Supplementary Note: Stepwise residue replacements in a computed minibinder for a Paramecium cyclin

The target was a cyclin from Paramecium, possibly a single domain of the protein: MNVVMEGGLEESLEDNIIYAIAKVLDEIVQETDIIESPIQTVFHTNKKPQITIYKYIERIKMYSYCSNECFVLALIYIDKVQERNQDVVINSHCVHRLISNCYNHRFLLACILLSIKYNDDDYYKNDYYARVGGVTLQELNQLERDLLTLLDYQLFVSQTQYYYYKEKLMKYAQL
The starting minibinder was: PDPDFDAFPELAELYRELLRLGPEGAREYRQLEVVGALFDDDDDPDPEAAREIARRAVEAIRRGRRAR

Computed backbone of the complex, before any changes:
Amino acid sequence: MNVVMEGGLEESLEDNIIYAIAKVLDEIVQETDIIESPIQTVFHTNKKPQITIYKYIERIKMYSYCSNECFVLALIYIDKVQERNQDVVINSHCVHRLISNCYNHRFLLACILLSIKYNDDDYYKNDYYARVGGVTLQELNQLERDLLTLLDYQLFVSQTQYYYYKEKLMKYAQL
Amino acid sequence: PDPDFDAFPELAELYRELLRLGPEGAREYRQLEVVGALFDDDDDPDPEAAREIARRAVEAIRRGRRAR
């Protein structure tokens, strides 16, 4: 049900949630950048990107036309990967990669894309998302396959878990 | 859907099993649909790699169901 006040509030609230997600990821990356990952993945690169996580998510939001829920789901997938794969360090080389070689934040892009495919009824083909994310189609296809392996193909997120994360993000954004 | 079921019989079998479960299988059916989308997006598929992805997905989904 959309009422006039909810529509305006929902748009502003979604901007705050995206900003909160970016801040959470920035804090995680700040803690992990001092740790060398013992395992290098397709998500790692030699260079840190110049674009911020926030600007990268903003770009994806602008061009993906996905449901807003997908960004919260993406954060949940990031946490699930960390829980299952503690020897994989997600650092700025994973998350912050739009930059000096025009490559995007590979891990984040893959998580958002899987959340789109899981959550939305309609979505584009990977060649479109590869252009949005600044990667080649072949690269995006490999990122998706590797991410599914890291998640052990477990994509389900309950409504309870979803709203738990969303509420934490809203609270965090107000702090 | 049922495409490629001749090439991936274990995948096809799981799809049918999940459909028979109705709402109880909906979670896993959706997960399998996302895996199937990987095959639609790959312009140059390696048949053996595709079969391995399908086999691993079936194993993981069945394992997750048993843990419920």
The structures and binding effects reported here are plausible, but all are computed predictions and none has been measured.

The first mutant carried Ala60Arg, a replacement in helix 3 of the starting design, which was then the best design so far. Its predicted affinity fell sharply. Ala60 had packed against target Asp152 and Tyr153, and its backbone hydrogen-bonded to Gln154. The model could not place the Arg60 mutant reliably, so its contacts are unknown. A likely reason is size: a long side chain replaced a very small one in a close-packed spot.

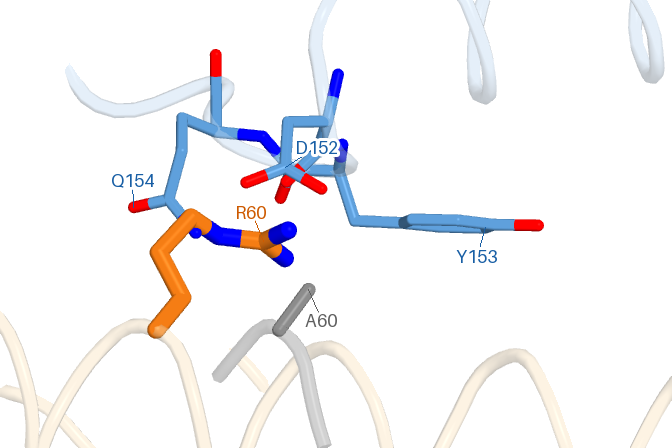
Close-up of Ala60Arg laid onto the earlier design's pose, with the old side chain in gray, the new one in orange and target residues Asp152, Tyr153 and Gln154 in blue. Each close-up shows one of several predicted models, with close polar atoms joined by dashes; the text goes by what most predictions agree on, which may be fewer bonds.

Asp41Tyr, in helix 2, was tried next on the same starting design, and the mutant came out far behind in the prediction. Asp41 had formed a salt bridge with target Lys117 and a side-chain hydrogen bond to the backbone of Asn126, while its own backbone bonded to Asn141. It also sat near Glu144, a like charge. Tyr41 kept none of these and rested on Lys125 instead, although Leu38 of the binder now reached Lys117. The loss of a negative charge facing a lysine probably mattered.

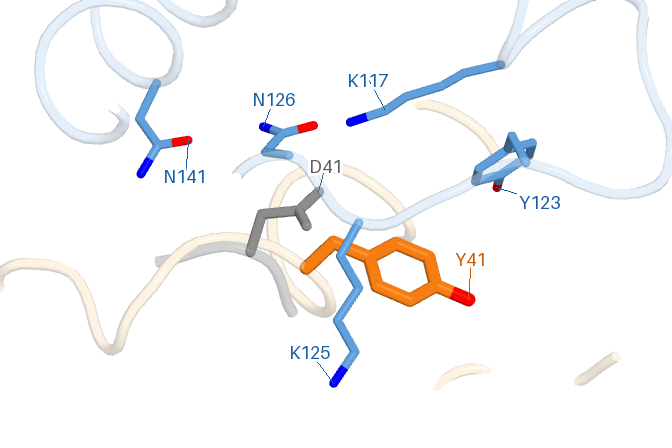
Close-up of Asp41Tyr with target residues Lys117, Tyr123, Lys125, Asn126 and Asn141.

With Arg27Ala, near the start of helix 2, the mutant was much less likely to bind, by the model, than the starting design, still the best design so far. Arg27 had lain against target Phe156, and Ala27 still touched that ring. Elsewhere, binder Arg30 lost its hydrogen bond to the backbone of Lys117. Alanine lacks the length and positive charge of arginine, which may explain the drop.

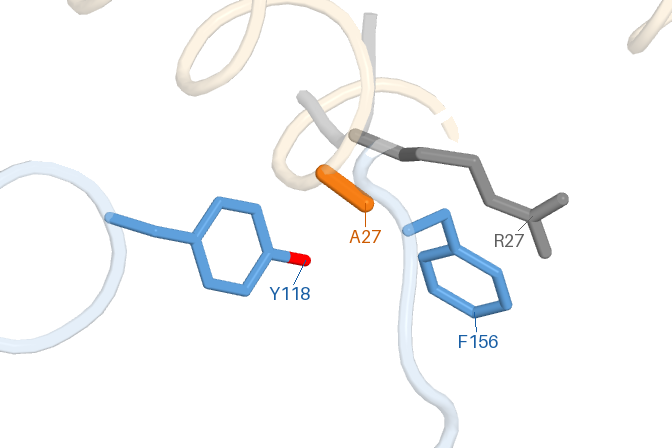
Close-up of Arg27Ala with target residues Tyr118 and Phe156.

Val34Pro placed a proline within helix 2, and predicted affinity fell by a large margin. Val34 had packed against target Lys117, Tyr118 and Leu155, a suitable place for a compact, greasy side chain. No dependable pose was obtained for the mutant, so the fate of those contacts is unknown. Proline commonly disrupts the middle of a helix, and that is the likeliest cause here.

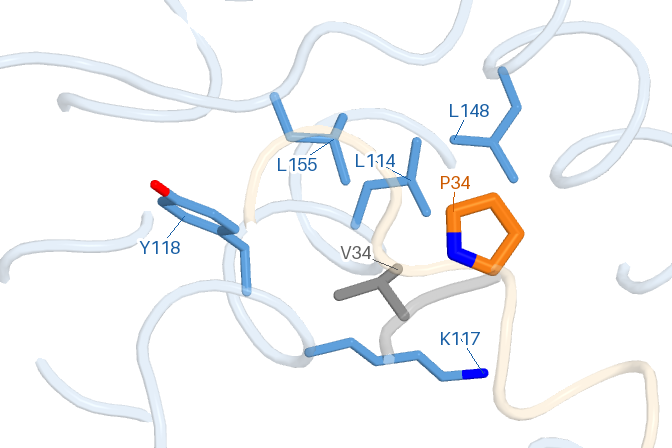
Close-up of Val34Pro laid onto the earlier design's pose, with target residues Leu114, Lys117, Tyr118, Leu148 and Leu155.

The Leu38Phe mutant, also altered in helix 2, came out well behind the best design so far in the prediction. Leu38 had packed on target Glu144 and Leu148. Phe38 kept both and added Leu114 and Lys117, and binder Gln31 gained contact with Phe156. Against this, binder Arg30 lost its hydrogen bonds to the backbone of Lys117 and Asp120. The larger ring may have been accommodated only at the expense of those polar contacts.

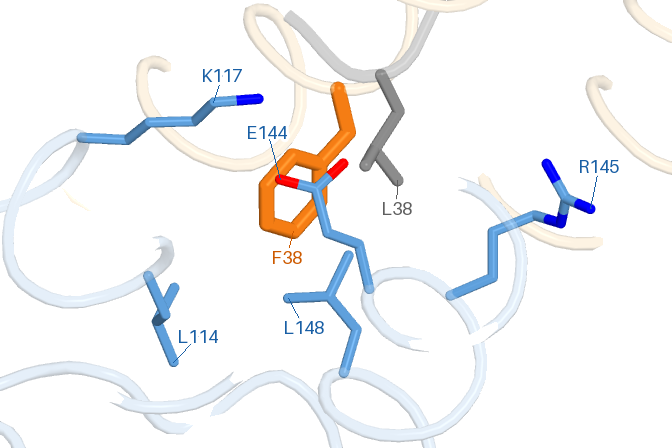
Close-up of Leu38Phe with target residues Leu114, Lys117, Glu144, Arg145 and Leu148.

Asp42Glu lengthened an acidic side chain in the loop after helix 2, and the mutant was less likely to bind, by the model, though the drop was not among the largest. Asp42 had formed a salt bridge with target Arg145, and Glu42 formed it too. What disappeared was the neighboring hydrogen bond from binder Asp41 to the backbone of Asn126. The extra length may have disturbed that neighbor, since the charge itself was unchanged.

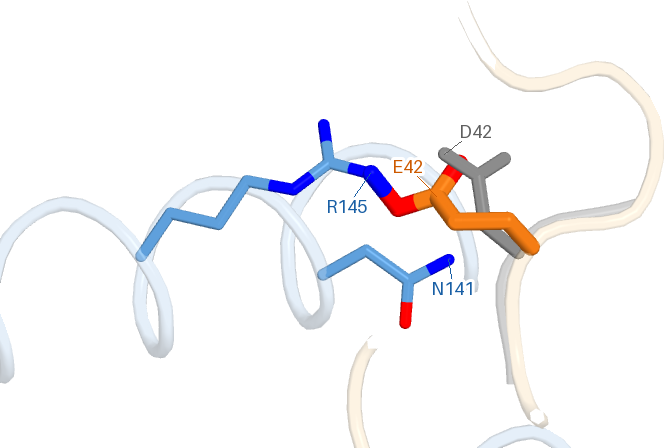
Close-up of Asp42Glu with target residues Asn141 and Arg145.

Arg27Glu reversed the charge at position 27 of the starting design, and predicted affinity dropped steeply. Glu27 still lay against target Phe156 and even gained a hydrogen bond to Tyr118, whereas binder Arg30 again lost its bond to the backbone of Lys117. The new bond evidently did not compensate in the prediction. As with alanine, the positive charge was gone, which remains a reasonable explanation.

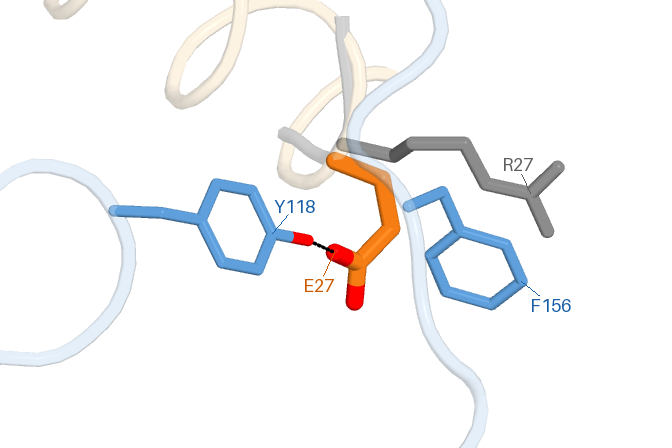
Close-up of Arg27Glu with target residues Tyr118 and Phe156.

Asp41Gly removed the side chain at position 41 altogether, and the mutant fell far behind the best design so far in the prediction. The salt bridge to target Lys117 and the hydrogen bond to the backbone of Asn126 went with it, leaving glycine only grazing Asn126, Leu137 and Asn141. Binder Leu38 gained contact with Lys117, but Arg30 lost its bond to the backbone of Asp120. Tyrosine and glycine share the absence of an acid here, so the missing charge is the simplest inference.

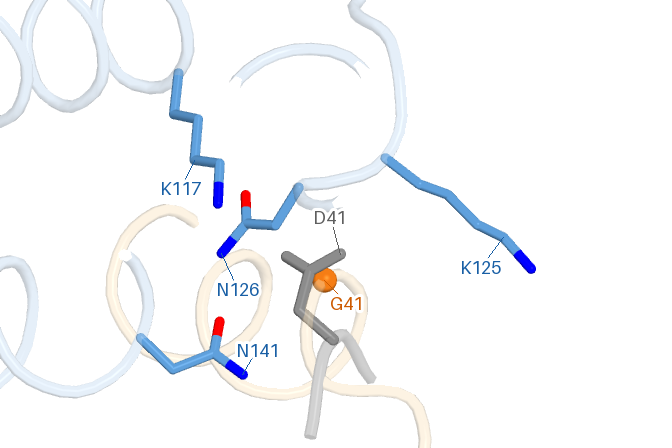
Close-up of Asp41Gly with target residues Lys117, Lys125, Asn126 and Asn141.

Asp40Ser, near the end of helix 2, lowered predicted affinity clearly, if less than the Asp41 replacements had. Asp40 had made only marginal contact with target Lys125, and Ser40 made no lasting contact at all. Binder Asp41 also lost its hydrogen bond to the backbone of Asn126. Serine is polar but uncharged, so a weak attraction to the lysine may have been given up.

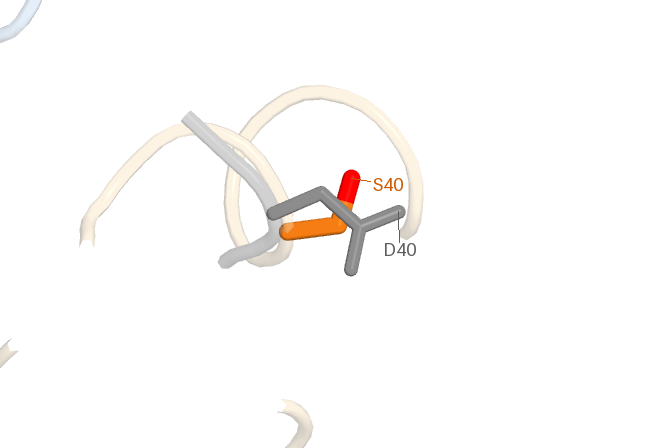
Close-up of Asp40Ser, with no target residue close enough to be drawn.

The Asp43Asn mutant, changed in the loop after helix 2, was less likely to bind, by the model, than the starting design. Residue 43 brushed target Leu137 both before and after. The differences lay at binder Asp41, which lost its salt bridge with Lys117 and its hydrogen bond to the backbone of Asn126, and no longer sat close to Glu144. Why so similar a side chain should have this effect is not clear from the contacts.

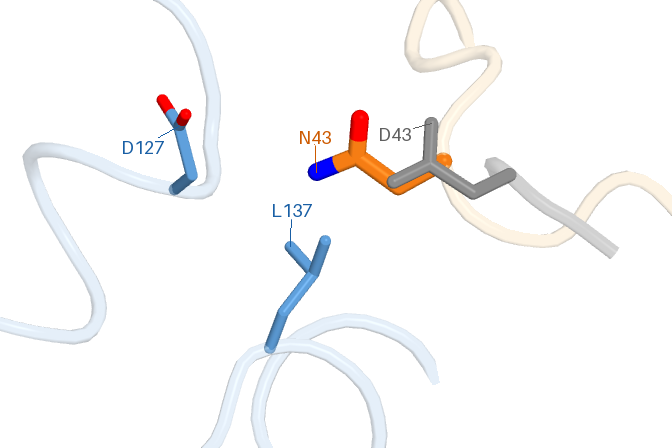
Close-up of Asp43Asn with target residues Asp127 and Leu137.

Arg27Tyr put an aromatic ring at position 27, and the mutant came out far behind in the prediction. Tyr27 still packed against target Phe156, but binder Arg30 once more lost its bond to the backbone of Lys117. Tyrosine is large and can stack on a ring, so bulk and aromaticity did not replace arginine. The common feature of alanine, glutamate and tyrosine is the lack of a positive charge.

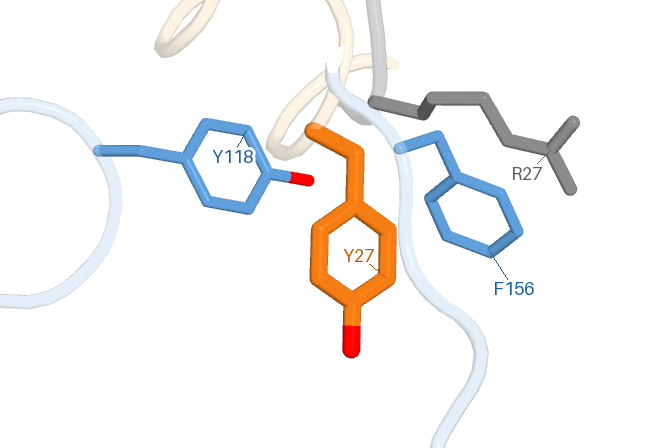
Close-up of Arg27Tyr with target residues Tyr118 and Phe156.

Arg30Tyr, in helix 2, caused a large fall in predicted affinity. Arg30 had packed on target Tyr118 while its side chain hydrogen-bonded to the backbone of Lys117, Tyr118 and Asp120. The mutant's pose was too uncertain to show what Tyr30 touched. Tyrosine has much less capacity for hydrogen bonding than arginine, which probably suits it poorly to this polar stretch of backbone.

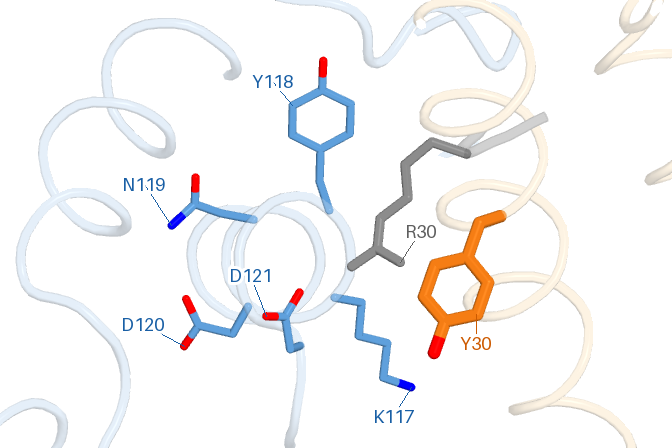
Close-up of Arg30Tyr with target residues Lys117, Tyr118, Asn119, Asp120 and Asp121.

Ala60Val returned to helix 3 of the starting design with a modest increase in size, and the mutant was far less likely to bind, by the model. Ala60's setting was as before, against target Asp152 and Tyr153, and Val60 could not be placed with confidence. If crowding was the cause, even a small addition was too much.

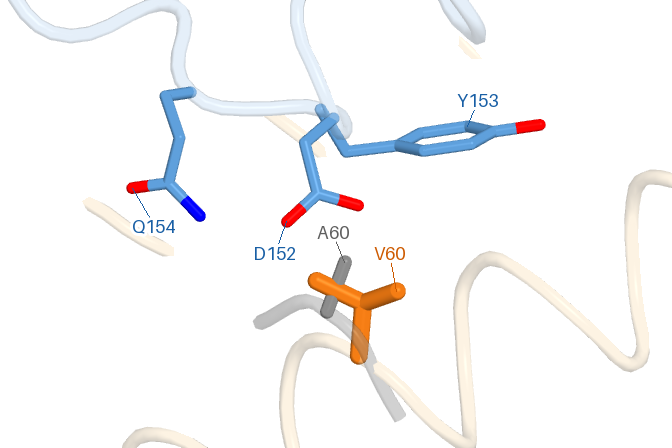
Close-up of Ala60Val with target residues Asp152, Tyr153 and Gln154.

Ala60Leu, a larger greasy replacement at the same position, also came out far behind the best design so far in the prediction. Again the model offered no reliable pose, so the loss of Ala60's contacts cannot be confirmed. Charged or greasy, every side chain tried here was bulkier than alanine, which is consistent with limited space.

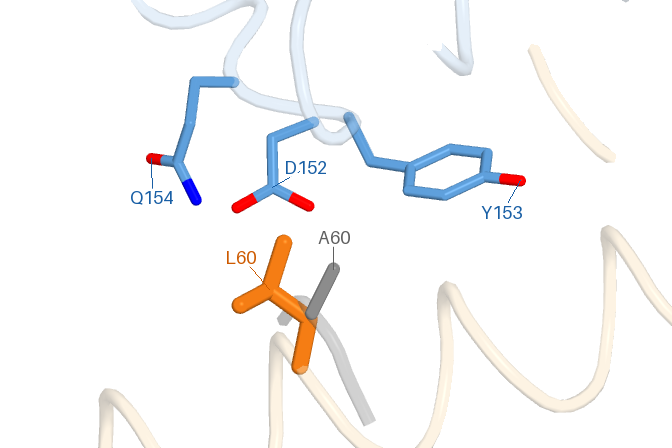
Close-up of Ala60Leu with target residues Asp152, Tyr153 and Gln154.

Arg56Met, in helix 3, reduced predicted affinity plainly but not drastically. Arg56 had packed on target Tyr153, and Met56 only skimmed it. Binder Ile53 lost its contact with Arg145, while Leu38 gained one there. Methionine is shorter than arginine and uncharged, so it may cover the tyrosine ring less well.

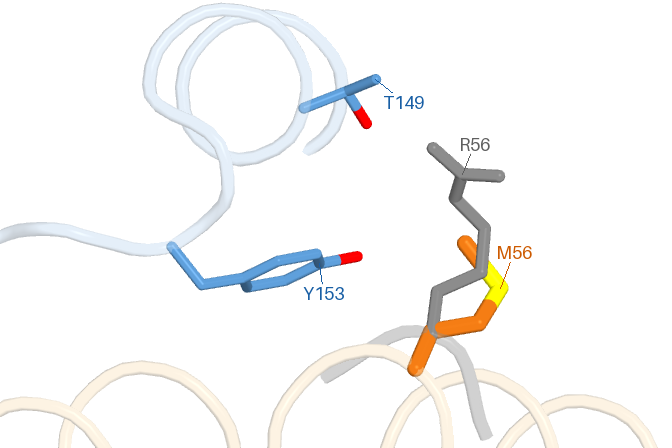
Close-up of Arg56Met with target residues Thr149 and Tyr153.

Pro45Leu changed the loop between helices 2 and 3, and the mutant came out ahead of the starting design in the prediction, so Leu45 was carried forward. Pro45 had made no lasting contact with the target. Leu45 touched Arg145 lightly, and binder Asp42 gained packing on Asn141. The longer, flexible side chain may have added a little greasy contact at the edge of the interface.

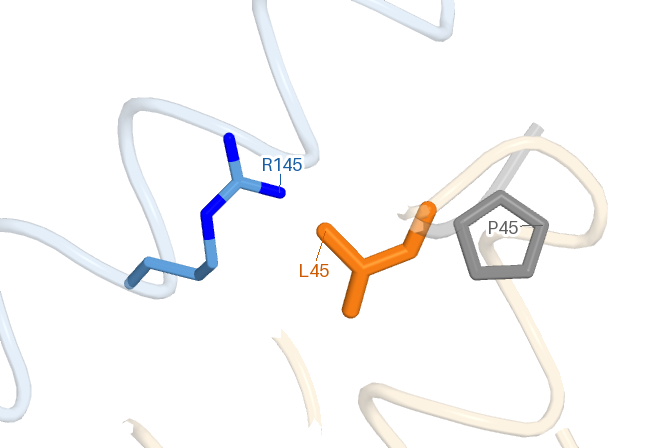
Close-up of Pro45Leu with target residue Arg145.

Asp2Pro was then added to the design carrying Leu45, near the binder's first residue. Predicted affinity rose by a large margin, and Pro2 was kept as well. Neither Asp2 nor Pro2 had a lasting contact with the target. The gains appeared at binder Arg27, whose backbone formed a hydrogen bond to Tyr118 and which now also packed on Ser158 and Gln159. The contacts do not show how a change so far from the interface produced this.

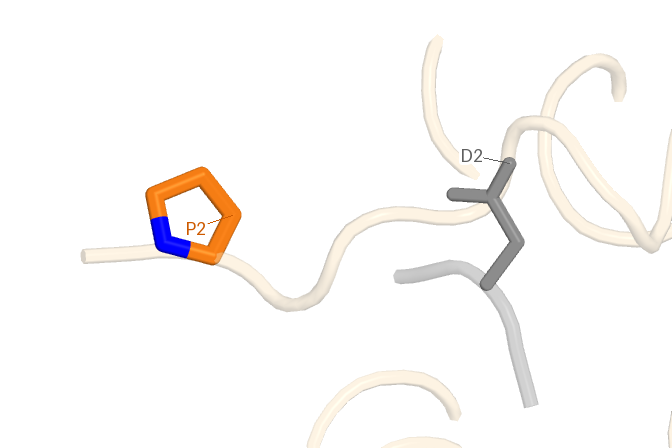
Close-up of Asp2Pro with the old binder laid onto the new pose and no target residue close enough to be drawn.

The best design overall was therefore the starting sequence with Asp2Pro/Pro45Leu, predicted to bind far better than the start and modelled with a confident interface: PPPDFDAFPELAELYRELLRLGPEGAREYRQLEVVGALFDDDDDLDPEAAREIARRAVEAIRRGRRAR

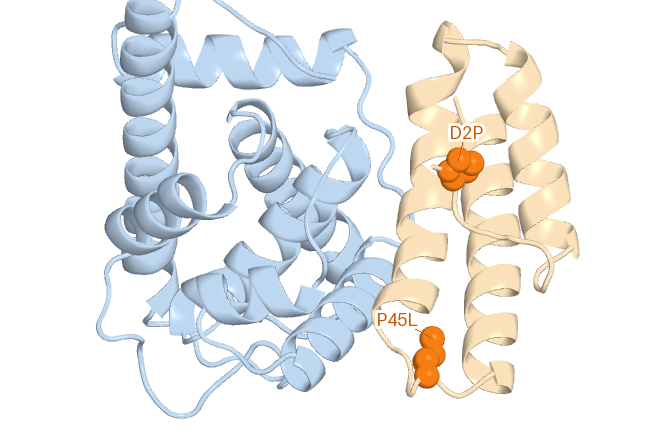
The whole final complex, with the target in pale blue, the binder in pale orange and the side chains that differ from the start, Pro2 and Leu45, as orange spheres.

Taken together, the predictions favor a binder whose helix 2 carries most of the interface. Position 27 calls for arginine, because alanine, glutamate and tyrosine all fared much worse despite still touching Phe156. Position 30 also favors arginine, which bonds to the backbone around Tyr118 and Asp120 and, in the final model, pairs with Asp121. Position 34 suits valine against Lys117, Tyr118 and Leu155; proline should be avoided there, though no other side chain was tried. Leucine is preferred to phenylalanine at position 38.

At the end of that helix, the target wants acid. Asp41 faces Lys117, and neither tyrosine nor glycine could stand in for it. Aspartate was also favored at positions 40, 42 and 43, each on the evidence of a single replacement. In helix 3, position 60 should stay as small as alanine beside Asp152 and Tyr153, and arginine is preferred to methionine at position 56. Leu45 and Pro2 are worth keeping, but the benefit of Pro2 was seen only with Leu45 present, and its cause remains open.